# Recognition of NicR by a two-helix minibinder

A glutamate in a short loop between two helices marked one end of the binding site on NicR, an HTH-type transcriptional repressor from Ferrimicrobium. From there the site ran past several arginines to a largely hydrophobic helical surface.

The target sequence: MDGDEGEEFGLFEELRPFGEIVAFMLSILGAMELRSFRVLMTSVSLEPRTFGVLRALADVGSAKQHHLSQLAQVPASTMVAILDELEAADLVSRDPDPGDRRAHQVSLTAQGRDLIERATALAWRHEQEITAGLSANDRKALLDALSLVFRNLKRPG

The starting 65-residue binder: SLDKAIEFLEKFLKLLIEDLKELIKKTKKKGTKSGTKMEYEELIEIIKDQIDFFKWLIEELKKQQ

Modelled complex:
């Protein structure tokens, strides 16, 4: 409702010159969004990195552990620990690869699929909330601009 | 106003500091599994960097007053 009258300030304008610098504003907004997402995922007992691992696995169905590390952008040693946790919680299973018994395929259990579906629904609602007020054209323009910034940031330097 | 922007950032910084304290407690809790502990430790480092950034930012903004 209209009870919060302390909201009238333009962060970008009040932070000048920093508010005119993309890199700086990305740092501020990135911190705010990461915290918001982390808090949201706590409601389903997930941490953001764990959500990313489950989401990646849900997208491909099953994967070898090293491939999952690449998909989720998680170091291999960290992935071992994460998968130990997820298996203990009955959210994933690790099964011998039919073609190589020393390799393991990782897949979601029924509980893992249920959890990632609920978490994904929360993530979509969160997306709607943070983009409220943006038209479809504004949203696409923002994503296009961010994609270009990403390409520039990943250049070797 | 600049005062309102600083108040907003200070409130957010306080939330980050509270989050950091909670995560540190969670890493010391007996029975915390190794994967969860590793994730908390990585998040702790991220939040420490963010706290440093917001402290610096707030100081810079206060110089403009």
């Amino acid at each position: 409702m209209d009870g919060d009258e302390g909201e009238e300030f333009g962060l970008f304008e009040e932070l000048r010159p920093f508010g005119e610098i993309v890199a700086f504003m990305l740092s501020i907004l990135g911190a705010m969004e990461l915290r918001s997402f982390r808090v949201l995922m706590t409601s389903v007992s997930l941490e953001p990195r764990t959500f990313g691992v489950l989401r990646a696995l849900a997208d491909v169905g099953s994967a070898k552990q090293h491939h999952l590390s690449q998909l989720a952008q998680v170091p291999a040693s960290t992935m071992v620990a994460i998968l130990d946790e997820l298996e203990a919680a009955d959210l994933v299973s690790r099964d011998p690869d039919p073609g190589d018994r020393r390799a393991h395929q990782v897949s979601l259990t029924a509980q893992g699929r249920d959890l990632i579906e609920r978490a994904t629904a929360l993530a979509w609602r969160h997306e709607q909330e943070i983009t409220a007020g943006l038209s479809a054209n504004d949203r696409k323009a923002l994503l296009d601009a961010l994609s270009l910034v990403f390409r520039n940031l990943k250049r070797p330097g | 106003s600049l005062d309102k922007a600083i108040e907003f950032l200070e409130k957010f910084l306080k939330l980050l500091i509270e989050d950091l304290k909670e995560l540190i407690k969670k890493t010391k809790k007996k029975g915390t599994k190794s994967g969860t502990k590793m994730e908390y430790e990585e998040l702790i480092e991220i939040i420490k960097d963010q706290i440093d950034f917001f402290k610096w930012l707030i100081e810079e903004l206060k110089k403009q007053q």

All structures and binding effects described here were computed, and none was measured. Each mutant was made from the best design so far, the incumbent, and compared with it.

## The central helix and the glutamate loop

The first mutant had glutamate in place of Phe12 and alanine in place of Leu43. On the binder's first helix, Phe12 had rested against target Ala31, Met32 and Arg35, while Leu43, on its second, had met target Arg38. Predicted affinity fell. The new side chains only grazed the target, and binder Asp19 lost its salt bridge to Arg38. Reduced hydrophobic cover was a likely cause, though neither swap was isolated.

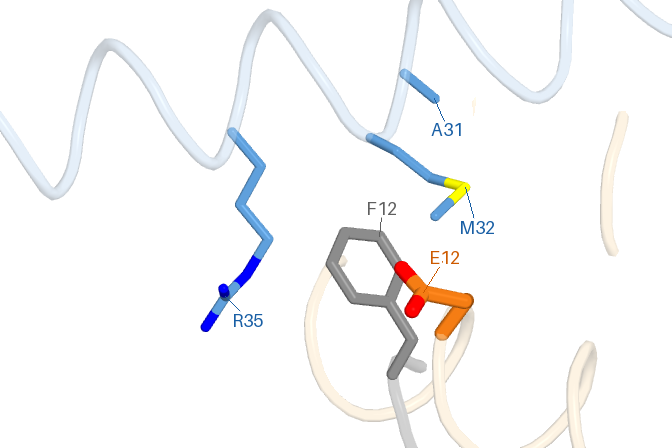
Glutamate in place of binder Phe12 near target Ala31, Met32 and Arg35, with the old side chain gray, the new one orange and target residues blue. Here and below, any dashes link polar atoms that lie close in one sampled model; only those that persist from model to model count as bonds in the text.

Next came glutamine in place of Glu39, on the binder's second helix. The glutamate had hydrogen-bonded to target Thr50 and the backbone of target Arg49 while lying against the loop glutamate, Glu47. This mutant ranked far better and became the incumbent. Gln39 kept those contacts and added a hydrogen bond to the Thr50 backbone. An amide has nearly the shape of a carboxylate without the charge, so the swap probably relieved repulsion from Glu47 while preserving the fit.

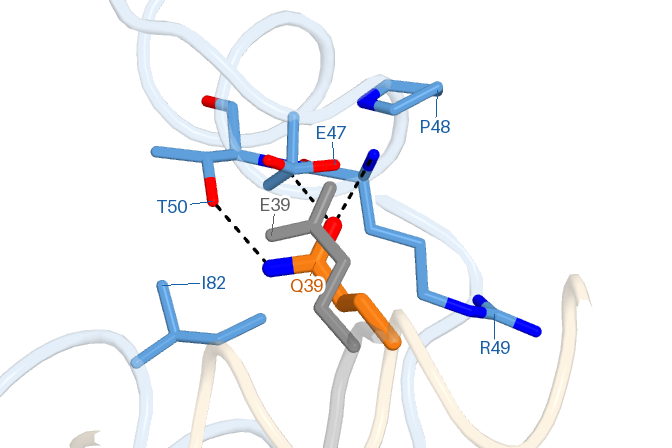
Glutamine in place of binder Glu39, with target Glu47, Arg49, Thr50 and Ile82.

## The two ends of the interface

One mutant combined leucine in place of both Ala5 and Gly35, alanine in place of Leu43 and methionine in place of Phe53. Ala5 had brushed target Leu11 and Glu14, and Gly35 target Ala81, Ile82 and Glu85. Leu43 had met target Arg38, and Phe53 target Phe24, Ser27 and Ile28. The combination was predicted to be severely damaging. Both leucines gained contact, but Ala43 lost its partner, Met53 kept only Ser27, and hydrogen bonds from binder Thr36 and Gln39 disappeared. Lost packing, or crowding at position 35, may have outweighed the gains.

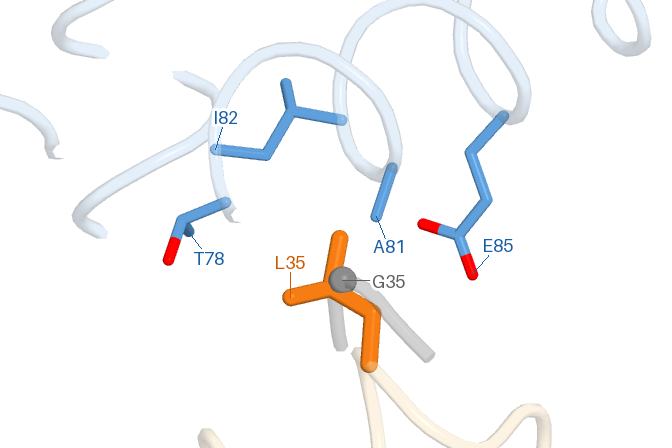
Leucine in place of binder Gly35, with target Thr78, Ala81, Ile82 and Glu85.

Another put threonine in place of binder Leu15, which had touched target Arg35, and tyrosine in place of Lys33, Gln39 and Trp56. Lys33 had met target Glu85, Gln39 had occupied its niche beside target Glu47, and Trp56 had covered target Phe18 and Phe24. Predicted affinity fell steeply. Thr15 and Tyr33 kept their partners, but Tyr39 retained only contact with Arg49, without hydrogen bonds, and Tyr56 had no lasting hold on the target. Either loss could have contributed.

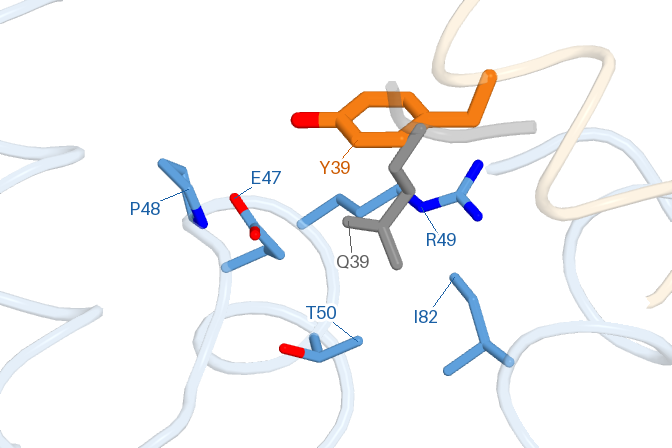
Tyrosine in place of binder Gln39, with target Glu47, Arg49, Thr50 and Ile82.

Proline in place of Lys33 was paired with phenylalanine in place of Leu57. The lysine, in the binder's connecting loop, had leaned on target Glu85, and the leucine on target Phe18 and Ile28. The pair was expected to enhance affinity, and both swaps were carried forward. Pro33 stayed against Glu85, while Phe57 kept the leucine's partners and also reached target Leu15 and Phe24. The ring may have filled this hydrophobic patch more fully, and proline may have stiffened the loop, but their shares could not be separated.

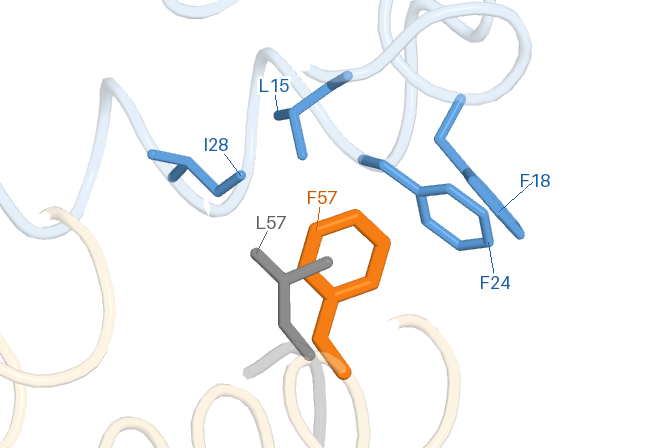
Phenylalanine in place of binder Leu57, among target Leu15, Phe18, Phe24 and Ile28.

Valine in place of Leu2 and threonine in place of Ser34 altered binder residues that had only skimmed target Glu14 and Ala81, respectively. The swaps were predicted to be tolerated, with no clear gain, and the incumbent stayed. Val2 remained marginal and Thr34 settled against Ala81, apparently too small an addition to matter.

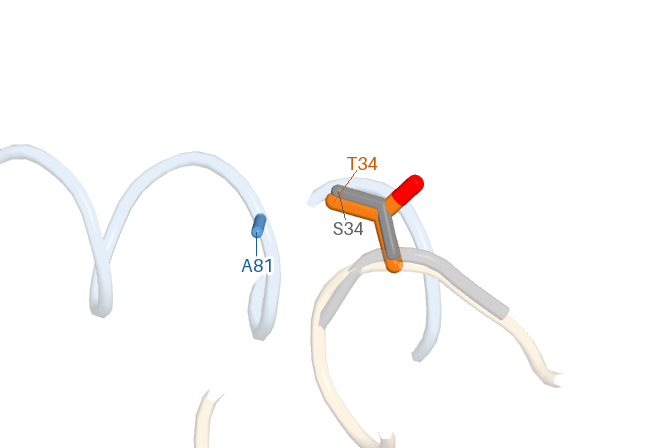
Threonine in place of binder Ser34, beside target Ala81.

A broader mutant carried asparagine in place of Lys4, arginine in place of Pro33, tyrosine in place of Glu42 and leucine in place of Phe53. Lys4 had formed a salt bridge with target Glu7 and touched target Phe9, while Pro33 had met target Glu85. Glu42 had paired with target Arg49, and Phe53 had covered target Phe24, Ser27 and Ile28. The mutant ranked worse. Arg33 and Tyr42 stayed in contact, but the salt bridges at positions 4 and 42 were gone, and Leu53 scarcely reached Ser27. Both charge pairing and hydrophobic fit probably suffered.

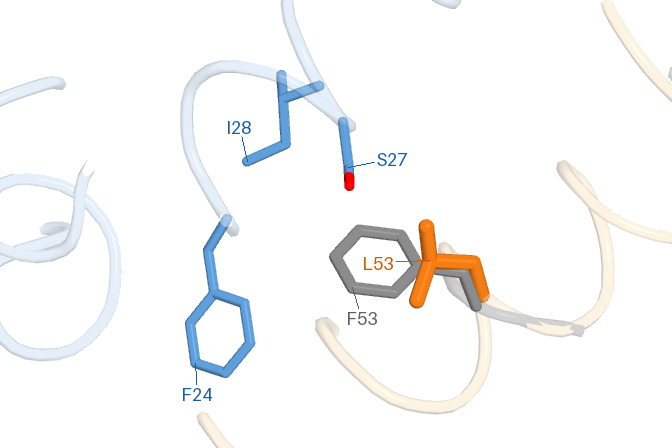
Leucine in place of binder Phe53, with target Phe24, Ser27 and Ile28.

## Along the binder's second helix

Glutamate in place of Gln39 restored the starting residue where the amide had touched target Glu47, Arg49 and Ile82 and hydrogen-bonded to target Arg49 and Thr50. By the model, this mutant was far less likely to bind. The carboxylate again sat close to Glu47, and the bonds to Thr50 were lost, supporting the inference that like charges were costly here.

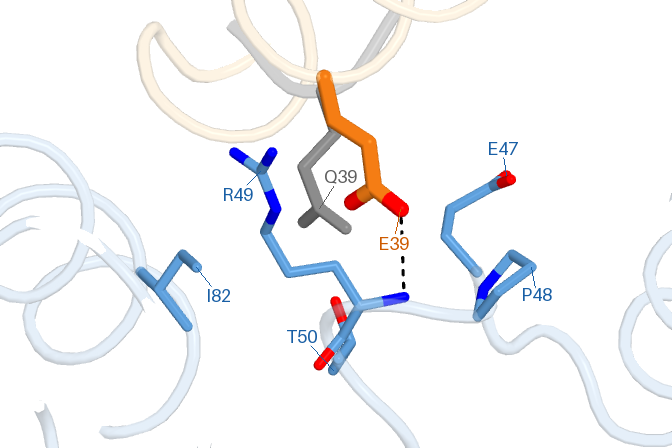
Glutamate in place of binder Gln39, with target Glu47, Arg49, Thr50 and Ile82.

Serine in place of Asp49 changed a binder residue that had made no consistent contact with NicR. Predicted affinity was essentially unchanged, and the swap was not kept. Serine found no partner either, suggesting that the position had little part in recognition.

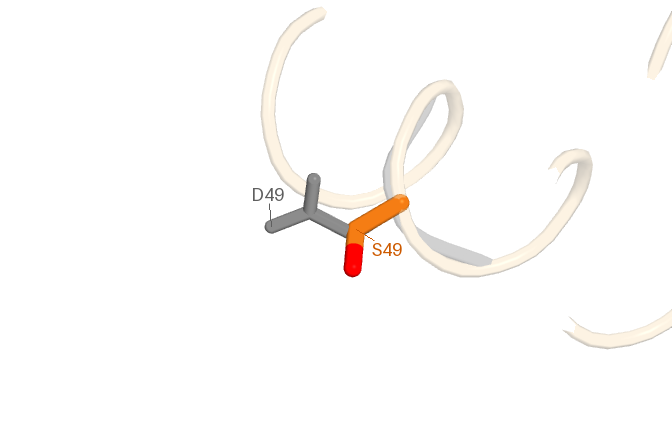
Serine in place of binder Asp49, with no target residue near enough to be drawn.

Tyrosine in place of Glu42 was then tried alone. The binder's glutamate had lain along target Arg49 and formed a salt bridge with it. The swap was expected to reduce affinity. Tyrosine still touched the arginine, but the bridge was gone, and binder Gln39 also lost its hold on Arg49. Glu42 may therefore have both balanced the arginine's charge and positioned it for Gln39.

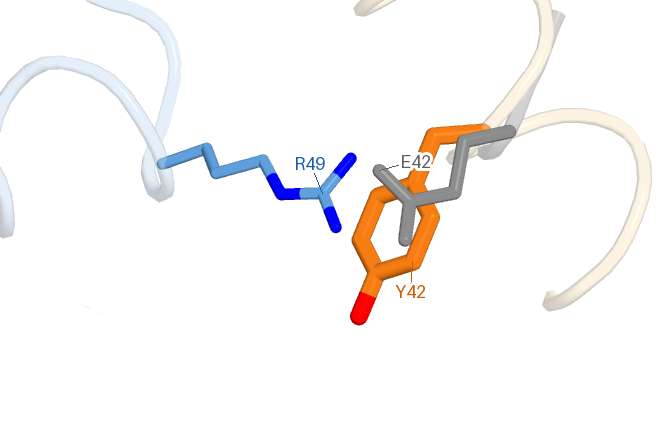
Tyrosine in place of binder Glu42, beside target Arg49.

Methionine in place of Phe53 and tryptophan in place of Phe54 changed adjacent binder rings. The first had contacted target Phe24, Ser27 and Ile28, the second target Ile28 and Ala31. This pair ranked worse than the incumbent. Met53 kept only Ser27, Trp54 found no new partners despite its size, and the binder's N-terminal end lost contacts with target Phe9 and Glu14. Thinner packing at position 53, or displacement by the larger ring, could have been responsible.

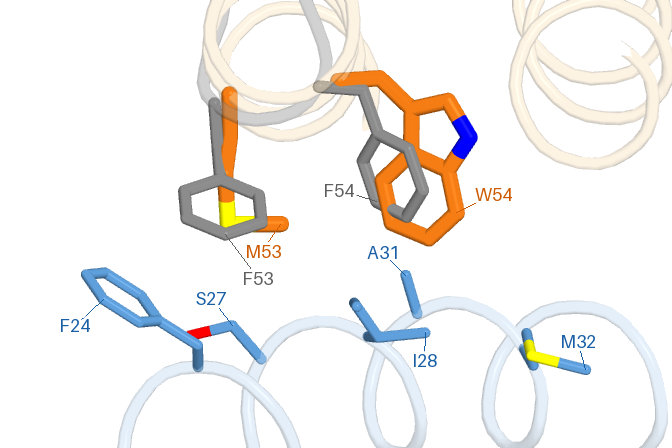
Methionine and tryptophan in place of binder Phe53 and Phe54, with target Phe24, Ser27, Ile28, Ala31 and Met32.

Lysine in place of Gln39 brought a positive charge to the binder position that had lain beside target Glu47 and hydrogen-bonded to target Arg49 and Thr50. Predicted affinity fell sharply. Lys39 formed salt bridges with target Glu47 and Glu85, but the amide's hydrogen bonds vanished, and binder Pro33, Thr36 and Met38 lost contacts too. Taken with glutamate and tyrosine, this suggested that the niche needed a neutral hydrogen-bonding group of glutamine's shape, for which an opposite charge was no substitute.

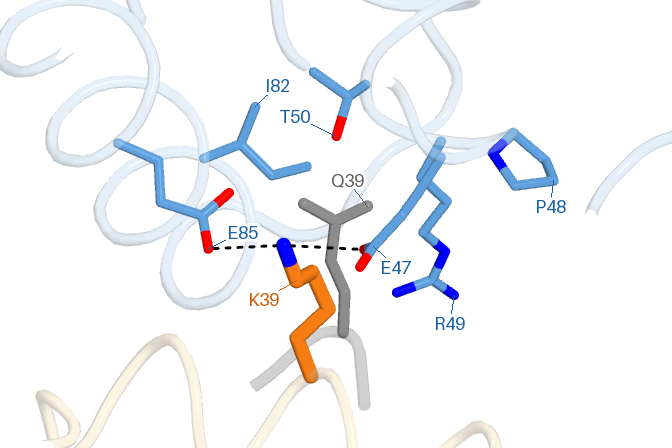
Lysine in place of binder Gln39, with target Glu47, Arg49, Thr50 and Glu85.

Phenylalanine in place of Thr36 altered a residue near the start of the binder's second helix, where both backbone and side chain had hydrogen-bonded to target Glu85. The swap was predicted to be damaging. Phe36 made no stable contact, and binder Gln39 lost its bond to the backbone of target Arg49. A hydroxyl beside an exposed backbone amide can cradle a carboxylate, an arrangement the bulky ring probably disrupted.

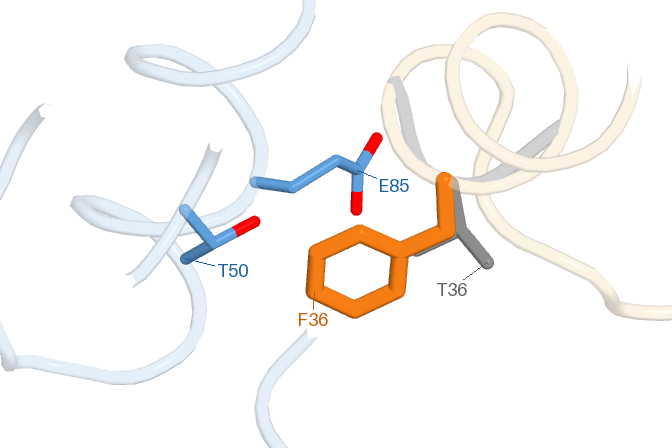
Phenylalanine in place of binder Thr36, with target Thr50 and Glu85.

## The arginine pair and the rims

Isoleucine in place of Leu2, Leu16 and Asp19 came together with alanine in place of Ser34. Binder Asp19 had formed salt bridges with target Arg35 and Arg38, whereas Leu2, Leu16 and Ser34 had only grazed target Glu14, Arg35 and Ala81, respectively. The mutant ranked far worse. It could not be placed reliably on the target, so no new contacts could be read. Removing the acid from the arginine pair was a plausible but unproven cause.

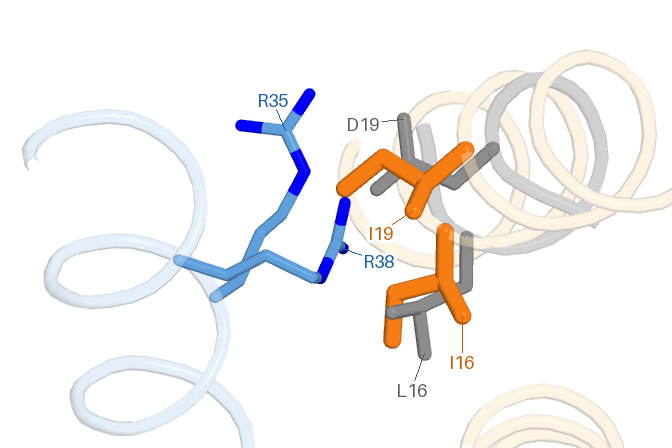
Isoleucine in place of binder Leu16 and Asp19, laid onto the earlier design's pose near target Arg35 and Arg38.

Glutamine in place of Thr36 accompanied aspartate in place of Met38. The binder's threonine had hydrogen-bonded to target Glu85, and its methionine had rested on target Thr78. Together the swaps were expected to reduce affinity greatly. Gln36 kept only the backbone bond, Asp38 merely brushed target Ala81, and binder Gln39 lost contact with target Glu47 and Arg49. These neighboring binder residues seemed to depend on one another for their seating.

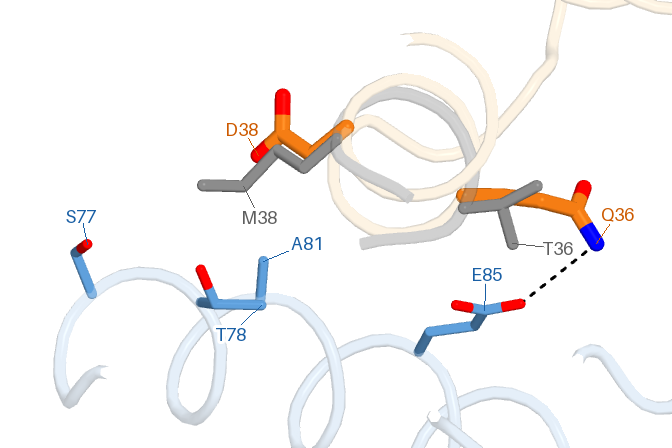
Glutamine and aspartate in place of binder Thr36 and Met38, with target Ser77, Thr78, Ala81 and Glu85.

Another mutant had arginine in place of Lys4, lysine in place of both Ile24 and Ser34, and alanine in place of Gln64. Lys4 had engaged target Glu7 and Phe9, Ile24 had lacked a regular partner, Ser34 had skimmed target Ala81, and Gln64 had touched target Phe18. Predicted affinity rose, and all four swaps were kept. Arg4 retained Phe9 and moved its salt bridge to target Glu14, Lys34 lay against Ala81, and binder Leu2 gained contact with target Leu15. Ala64 still met Phe18, and Lys24 stayed off the interface. Closer packing and added positive charge near an acidic target may have helped, but no single swap could be credited.

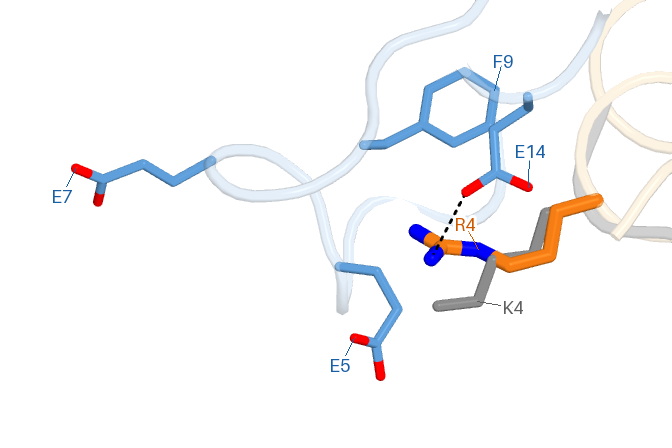
Arginine in place of binder Lys4, with target Glu5, Glu7, Phe9 and Glu14.

## The whole interface

That mutant was the best design overall, ranking far better than the start, with a confidently predicted interface. It differed from the starting binder by Arg4, Lys24, Pro33, Lys34, Gln39, Phe57 and Ala64.

The final sequence: SLDRAIEFLEKFLKLLIEDLKELKKKTKKKGTPKGTKMQYEELIEIIKDQIDFFKWFIEELKKAQ

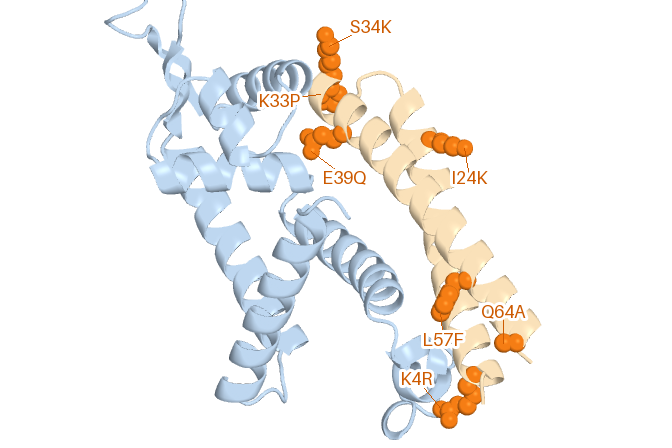
The final complex, with the target pale blue, the binder pale orange and the side chains that differ from the start as orange spheres.

The predictions most clearly favored glutamine at binder position 39, hydrogen-bonded to target Arg49 and Thr50 beside Glu47. Around it they favored threonine at 36 for target Glu85 and an acid at 42 for target Arg49. On the less certain evidence of combined swaps, they favored an acid at 19 for target Arg35 and Arg38, hydrophobic side chains at 12, 38 and 43, and phenylalanines at 53, 54 and 57 around target Ile28. Arginine at 4, proline at 33 and lysine at 34 also belonged to favored combinations.

The changes to avoid, by the model, were a charge of either sign or a bulky ring at binder position 39, aromatic replacements at 36 and 42, and combinations that thinned the hydrophobic contacts or removed the acid facing the target's arginine pair.